Antibody Fv variants against the chloroplastic 20 kDa chaperonin

Target, the 20 kDa chaperonin from Heterotrichida (possibly a single domain): MFSQFRKFTPLLNRVVIKRLDAPKKSAGGILLPESAEKDLQVGEVVSAGPGTHDDYGNFQEIGVKAGQKVLLPAYGGQAFEFQDQKYTIYKDSEILAVLE

Starting Fv: VH: EVQLVQSGAEVKKPGSSVKVSCKASGGSFSYKAYSWVRQAPGQGLEWMGGIVPILGTANYAQKFQGRVTITADESTSTAYMELSSLRSEDTAVYYCARQDTPINLGLASWGQGTLVTVSS VL: NFMLTQPHSVSESPGKTVTISCTRSSGSSDSLRFYWYQQRPGSAPTTVIYRDSGGPSGVPDRFSGSIDSSSNSASLTISGLKTEDEADYYCQSGEIVKRYLVFGGGTKLTVL

The predicted pose of the binder on its target:
């Protein structure tokens, strides 16, 4: 019998995000400007992969971890459901900023 | 491959300002991070600040806070650095450089540099 | 805010191996990250190590990097040293959340 999965860890440089409704400031004091009309999204990192090798063969450890809030573009990401919750997978390269 | 092409050399008097441009080609401009790094004659590399164009706000090294303004124009794919109240010690080569992503701190591509000379 | 410390100069003979150290004055709240740049006289810097051990296309395999998290340090290692490797080398680190970068003071490599 399959065990019930309570959480999952993405592979490589993938990051599981739960999107949030409101923008947040970064530690650097970023306020979302009038360019917020560009439909930028705020999300919370639920789980992050270990990282991946770049085009040069260097292992690039992922730059985010669970619990952090991040700023994302309006486009991209792969939506999925797990245990009746909606999530979106992004690559770490799609993250624009890490908020407080 | 991204190319970063900077504006030409400038000769300035003390007390004036200089604005250096950095035009990016190849790939997305708005979703990258751009830094300005200077090098005085015979000295090391010194980070001045950076910007992620889509965010519209810059971060500055404490040494330059209040004298440097870093901006980006998404429509022309061009980043700018303006340094005011110039002094002779600001004589340096000013480089723009690009991070592949905003959270990957490595500077993967470099502009050719812009010599700014501050003399009476 | 932190500092990166490099030796002012290192030297070694052709064909040998040299290691350049870089020590960060404090740890990071995130994963430690280091990058290395080569600058030949009269030229712009070029990236030689993009993170730990490899670099951009065209960087010889004899260039490698390593990170020691327990000592907040990184090393650039150049094996099979060639006279063309004579240059200044800079390490760089930074902070992701606060969005700032820091360079080391640079190391002049002389190939005798």
């Amino acid at each position: 019998m399959f065990s019930q999965f309570r959480k999952f860890t993405p592979l490589l440089n993938r990051v599981v995000i739960k999107r949030l409704d409101a923008p947040k400031k970064s530690a650097g004091g970023i306020l979302l400007p009038e360019s917020a009309e560009k439909d930028l999204q705020v999300g919370e990192v639920v789980s992050a992969g270990p990282g991946t090798h770049d085009d040069y063969g260097n292992f690039q450890e992922i730059g985010v971890k669970a619990g952090q809030k991040v700023l994302l573009p309006a486009y991209g990401g792969q939506a999925f459901e797990f245990q009746d919750q909606k999530y979106t997978i992004y690559k770490d390269s799609e993250i624009l900023a890490v908020l407080e | 491959e991204v190319q970063l092409v900077q504006s030409g050399a400038e000769v300035k008097k003390p007390g004036s300002s200089v604005k250096v441009s950095c035009k990016a080609s190849g790939g997305s401009f708005s979703y990258k991070a751009y830094s300005w790094v200077r090098q005085a004659p015979g000295q090391g590399l010194e980070w001045m600040g950076g910007i992620v164009p889509i965010l519209g706000t810059a971060n500055y090294a404490q040494k330059f806070q209040g004298r440097v303004t870093i901006t980006a124009d998404e429509s022309t794919s061009t980043a700018y650095m303006e340094l005011s109240s110039l002094r002779s010690e600001d004589t340096a080569v000013y480089y723009c450089a690009r991070q592949d992503t905003p959270i990957n701190l490595g500077l993967a591509s470099w502009g050719q540099g812009t010599l700014v000379t501050v003399s009476s | 805010n932190f500092m990166l410390t490099q030796p002012h100069s290192v030297s070694e003979s052709p064909g040998k191996t040299v290691t350049i150290s870089c020590t960060r004055s404090s740890g990071s709240s995130d994963s430690l990250r280091f990058y290395w740049y080569q600058q030949r006289p009269g030229s712009a810097p070029t990236t030689v190590i993009y993170r730990d051990s490899g670099g951009p296309s065209g960087v010889p395999d004899r260039f490698s990097g390593s990170i020691d998290s327990s000592s907040n340090s990184a090393s650039l290692t150049i094996s099979g040293l060639k006279t063309e490797d004579e240059a200044d080398y800079y390490c760089q680190s930074g902070e992701i959340v606060k969005r700032y970068l820091v360079f080391g003071g640079g190391t002049k490599l002389t190939v005798l």

The starting site includes a largely hydrophobic patch (Leu71, Pro73, Ile95, Leu96, Val98) and a more polar stretch from Tyr56 to Gly63. Binder residues carry H: or L: for the heavy or light chain, target residues have no prefix, and numbering is sequential along each chain. Each design is compared with the parent, the best design so far. All structures and binding effects are computed estimates, untested by experiment.

Design 1. L:proline 56 to valine changes a CDR-L2 residue resting against Tyr56. Predicted binding is about the same. The pose shifts and valine only grazes Tyr56, suggesting that this contact contributes little.

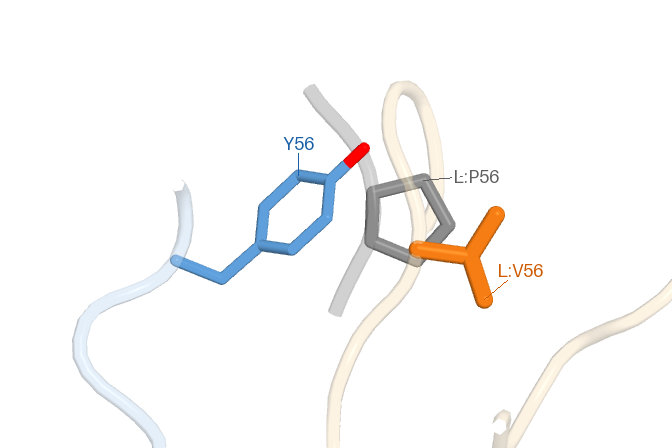
L:proline 56 to valine beside Tyr56, with the old side chain gray, the new one orange and target residues blue. Here and below, any dashes link polar atoms that lie close in one sampled model; the text follows the consensus of the predictions, so the two can differ.

Design 2. H:isoleucine 103 to threonine alters a CDR-H3 contact with Gly63 and Ile95. The modelled interface holds level. The smaller, more polar threonine keeps Gly63 but loses Ile95, a contact that seems dispensable in this parent.

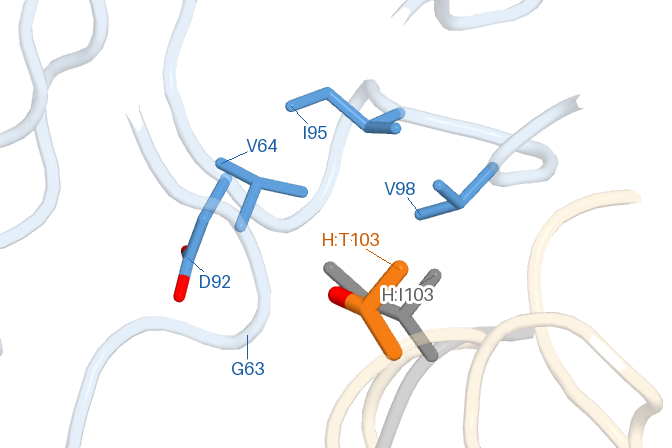
H:isoleucine 103 to threonine, with Gly63, Ile95 and Val98.

Design 3. L:arginine 51 to asparagine shortens a CDR-L2 side chain lying against Gln60. No real gain or loss is predicted. Asparagine just brushes Glu61, and H:Tyr31 leaves Pro73. The arginine forms no salt bridge, which may be why its charge is expendable.

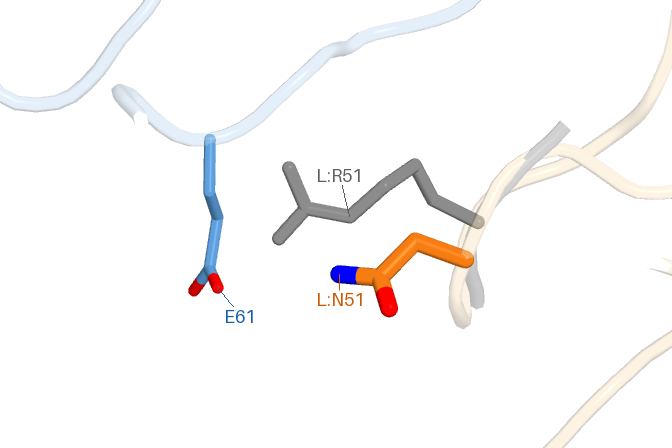
L:arginine 51 to asparagine near Glu61, with the parent overlaid on the new pose.

Design 4. L:glycine 54 to glutamate adds a side chain where CDR-L2 skims Asn58. The predicted loss is large. The Fv cannot be placed reliably, so contacts offer no explanation; crowding or repulsion from the target's Asp54 is possible.

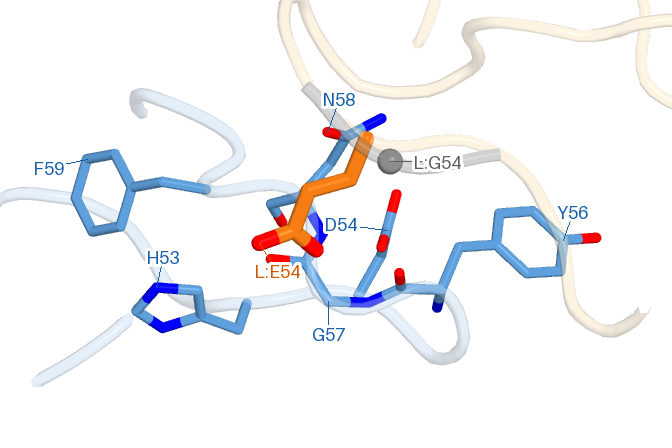
L:glycine 54 to glutamate, overlaid on the parent's pose near Asp54 and Asn58.

Design 5. H:glycine 106 to arginine changes a CDR-H3 position with no stable target contact. The modelled interface improves, and this design becomes the parent. Arginine forms a salt bridge with Asp54, while the pose shifts and the bridge from framework H:Glu74 to Lys38 disappears. The new charge pair, within reach of a long side chain, probably outweighs the old one.

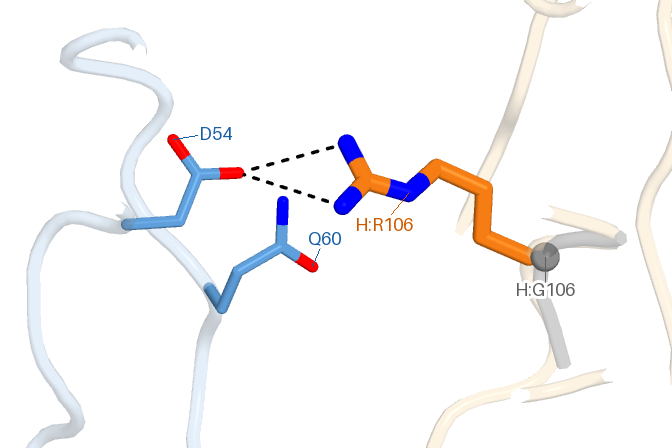
H:glycine 106 to arginine, with Asp54 and Gln60.

Design 6. L:proline 56 to leucine replaces a residue that now has no lasting hold on the target. Predicted binding hardly changes. Leucine makes no consistent contact either, although H:Leu55 regains Leu71, a neighbour in the starting pose. As with valine, the position appears tolerant.

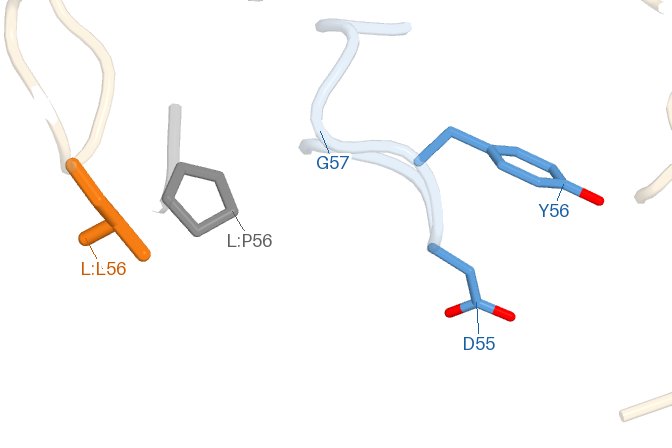
L:proline 56 to leucine, with Asp55, Tyr56 and Gly57.

Design 7. L:aspartate 52 to histidine removes a CDR-L2 charge that lightly touches Phe59. The result is a predicted tie with the parent. Histidine finds no steady partner, and there seems to be little interaction to lose.

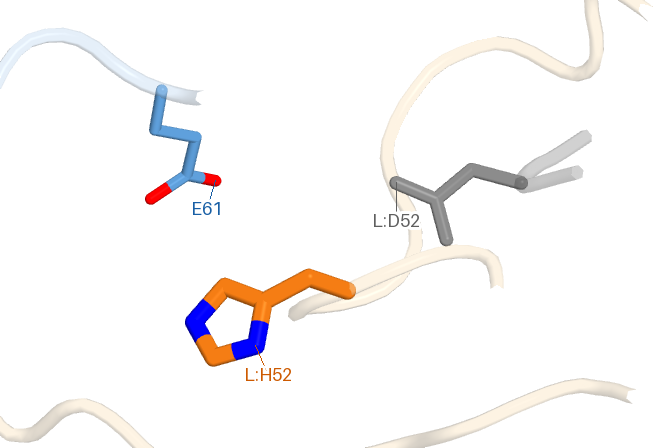
L:aspartate 52 to histidine near Glu61, with the parent overlaid on the new pose.

Design 8. H:proline 102 to tryptophan replaces the CDR-H3 ring seated on Leu96. The design is predicted to bind far worse. No reliable pose emerges, leaving the cause uncertain. The indole may be too large for the space, or the loop may need proline's rigidity.

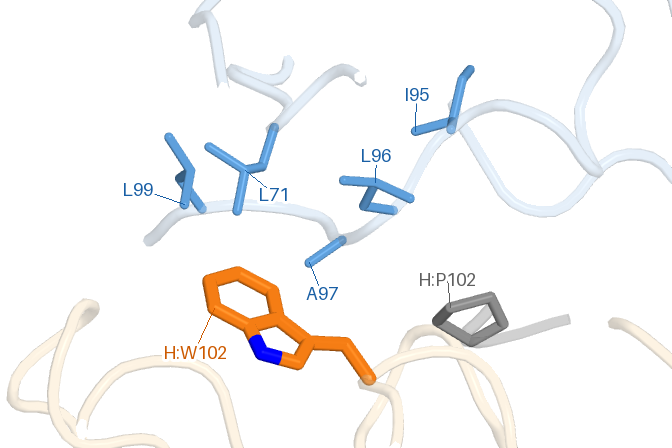
H:proline 102 to tryptophan, with Leu71, Leu96 and Ala97.

Design 9. H:leucine 55 to isoleucine reshapes a CDR-H2 side chain that lies on Leu96 in the parent. This brings a predicted gain, and the mutation is carried forward. Isoleucine touches both Leu71 and Leu96. With size and hydrophobicity nearly unchanged, branching closer to the backbone probably fits this pair of leucines better.

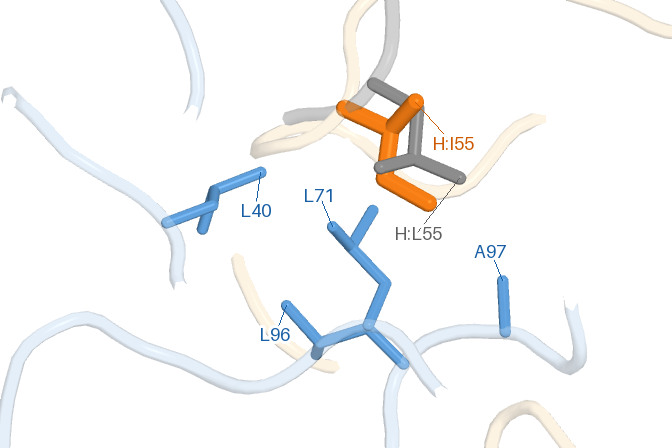
H:leucine 55 to isoleucine, with Leu40, Leu71 and Leu96.

Design 10. H:serine 30 to arginine lengthens a CDR-H1 residue that lacks a regular target partner. The design is predicted to bind better and becomes the parent. Arginine makes a salt bridge with Asp39. Elsewhere, H:Ile54 meets Asp39, H:Thr57 hydrogen-bonds to the Leu31 backbone and L:Arg99 reaches Ile30, while H:Tyr31 leaves Leu96 and H:Ile103 leaves Gly63. Pairing with a carboxylate beyond serine's reach likely drives the gain, perhaps helped by these rearrangements.

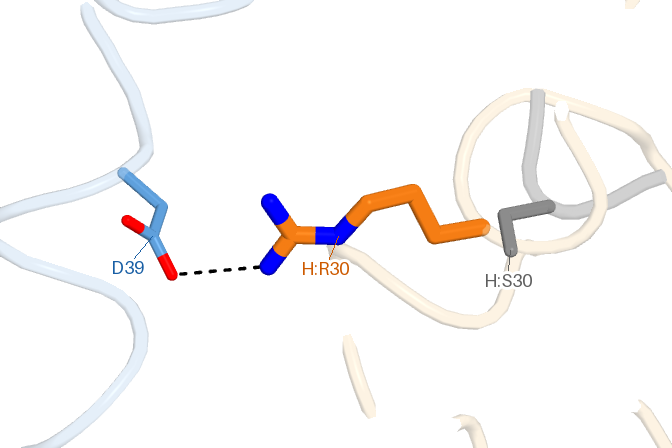
H:serine 30 to arginine beside Asp39.

Design 11. L:valine 97 to phenylalanine enlarges a CDR-L3 residue set against Val98 and Glu100. The modelled interface deteriorates sharply. Phenylalanine keeps both neighbours and adds Leu99, and H:Ile103 regains Gly63. However, H:Ile103 loses Ala97, H:Ile54 loses Asp39, and the hydrogen bond from L:Ser31 to Glu61 breaks. Accommodating the ring may disturb the fit elsewhere.

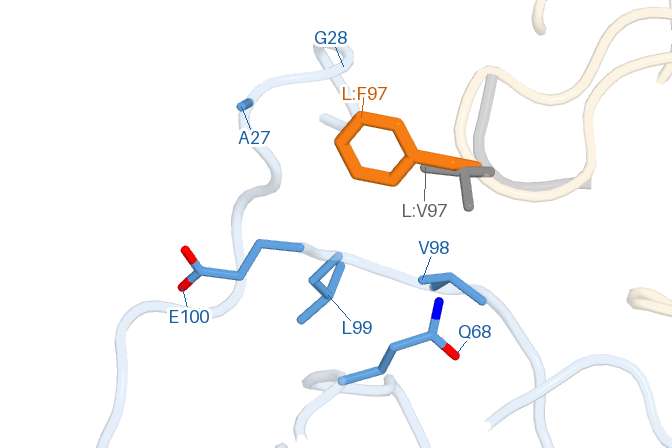
L:valine 97 to phenylalanine, with Val98, Leu99 and Glu100.

Design 12. L:arginine 99 to tyrosine exchanges the CDR-L3 side chain that leans on Ile30. A large predicted loss follows. Tyrosine has no stable contact, and H:Thr57 stops packing against Leu31. A rigid ring apparently cannot follow this target loop as flexible arginine does.

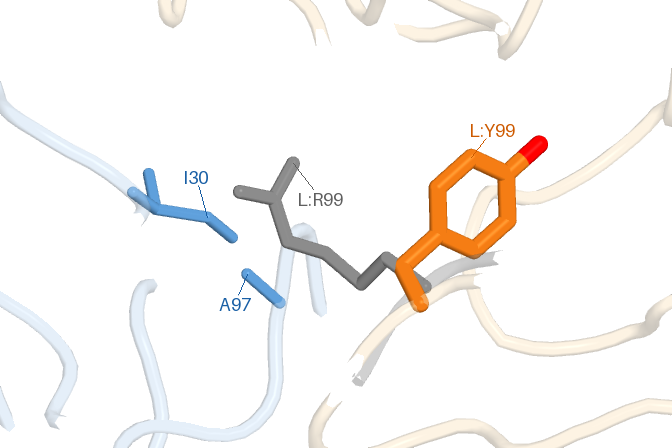
L:arginine 99 to tyrosine, with Ile30 and Ala97.

Design 13. H:isoleucine 103 to tryptophan adds bulk where CDR-H3 now touches Ile95 and Ala97. The design is predicted to bind worse. Tryptophan contacts Gly63, Val64, Asp92, Ser93, Ile95 and Val98, with a hydrogen bond to Asp92. The pose shifts, adding contacts that include a salt bridge from H:Arg106 to Asp55, but H:Ile54 loses Asp39 and Leu96, and H:Thr57 its packing against Leu31. Displacing CDR-H2 probably costs more than the indole gains.

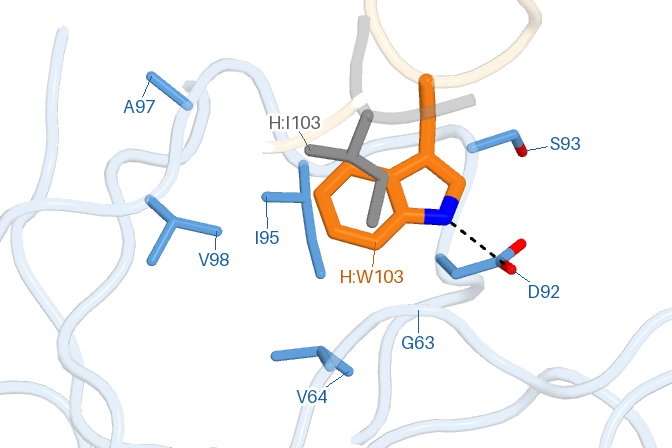
H:isoleucine 103 to tryptophan, with Gly63, Asp92, Ile95 and Ala97.

Design 14. L:arginine 99 to proline replaces the residue touching Ile30 with a compact ring. The modelled interface deteriorates. Proline does not steadily engage the target. H:Ile103 picks up Asp92, but H:Thr57 no longer rests on Leu31, and L:Arg33 loses its hydrogen bond to the Glu61 backbone. As with tyrosine, a looser hold on Ile30 and Leu31 is a plausible cause.

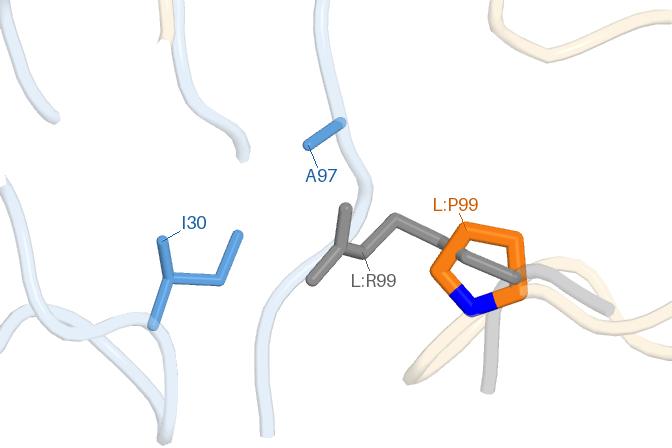
L:arginine 99 to proline, with Ile30 and Ala97.

Design 15. H:arginine 106 to asparagine puts a short, neutral residue in place of the one paired with Asp54. Predicted binding is much worse. Asparagine makes no lasting contact. Hydrogen bonds from L:Ser31 to Glu61 and from L:Asp52 to the Phe59 backbone also vanish, and L:Arg99 leaves Ile30. The salt bridge may therefore help seat the light chain too.

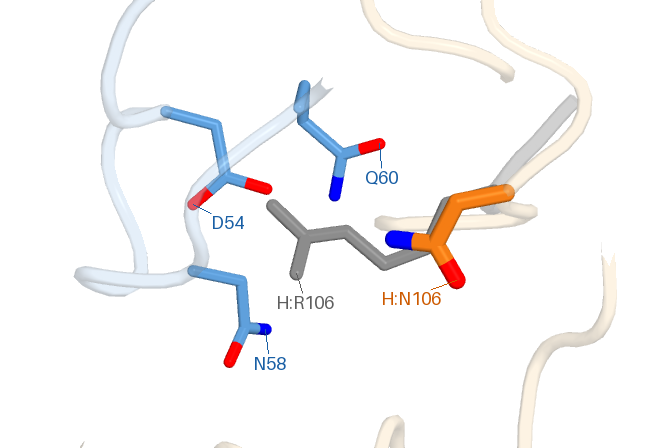
H:arginine 106 to asparagine, with Asp54, Asn58 and Gln60.

Design 16. L:aspartate 52 to alanine trims a residue that now lies against Asn58 and hydrogen-bonds to it and to the Phe59 backbone. Predicted binding is essentially unchanged, and the parent stays. Alanine touches Gly57 and forms a backbone-to-backbone hydrogen bond with Tyr56, which may compensate for the lost bonds.

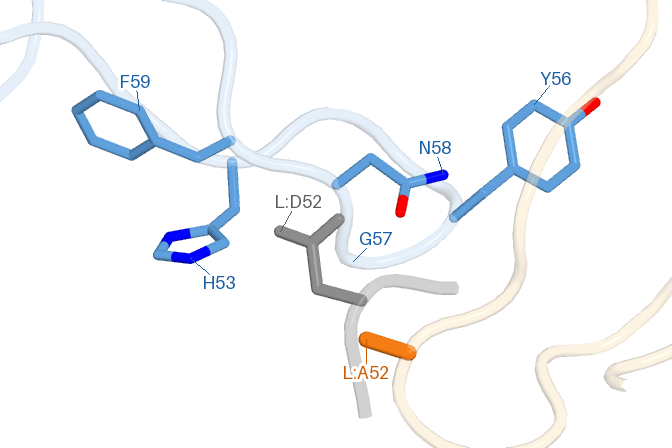
L:aspartate 52 to alanine, with Tyr56, Gly57, Asn58 and Phe59.

Design 10 is the best overall, combining H:glycine 106 to arginine, H:leucine 55 to isoleucine and H:serine 30 to arginine. It is predicted to bind far better than the start, with moderate confidence in the modelled interface.

Final Fv: VH: EVQLVQSGAEVKKPGSSVKVSCKASGGSFRYKAYSWVRQAPGQGLEWMGGIVPIIGTANYAQKFQGRVTITADESTSTAYMELSSLRSEDTAVYYCARQDTPINLRLASWGQGTLVTVSS VL: NFMLTQPHSVSESPGKTVTISCTRSSGSSDSLRFYWYQQRPGSAPTTVIYRDSGGPSGVPDRFSGSIDSSSNSASLTISGLKTEDEADYYCQSGEIVKRYLVFGGGTKLTVL

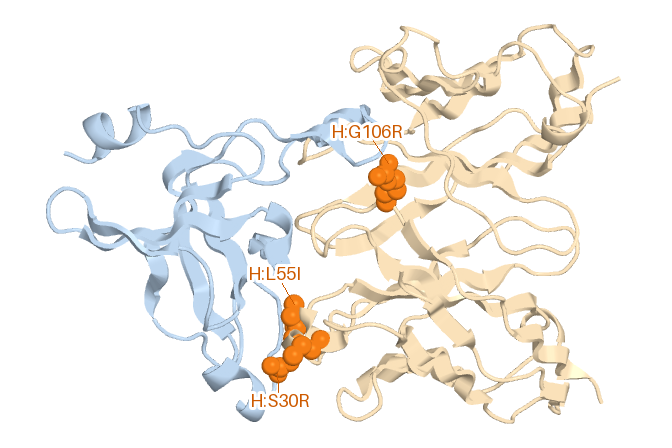
The final complex, with the target pale blue, the binder pale orange and side chains that differ from the start as orange spheres.

Against this target, the predictions favor a closely fitted hydrophobic contact supported by salt bridges. Long, positive side chains suit H:30 and H:106, where arginines reach Asp39 and Asp54. Modestly sized nonpolar residues suit the hydrophobic patch: H:Ile55 on Leu71 and Leu96, H:Pro102 on Leu96, and L:Val97 on Val98. H:Ile103 covers Ile95 and Ala97, though threonine is tolerated in the starting Fv. L:Arg99, against Ile30, is preferred over tyrosine or proline.

In CDR-L2, L:51, L:52 and L:56 accept the substitutions tried without benefit, whereas glutamate at L:54 is strongly disfavored. The predictions also argue against large aromatics at H:102, H:103 and L:97, even where the ring touches more of the target.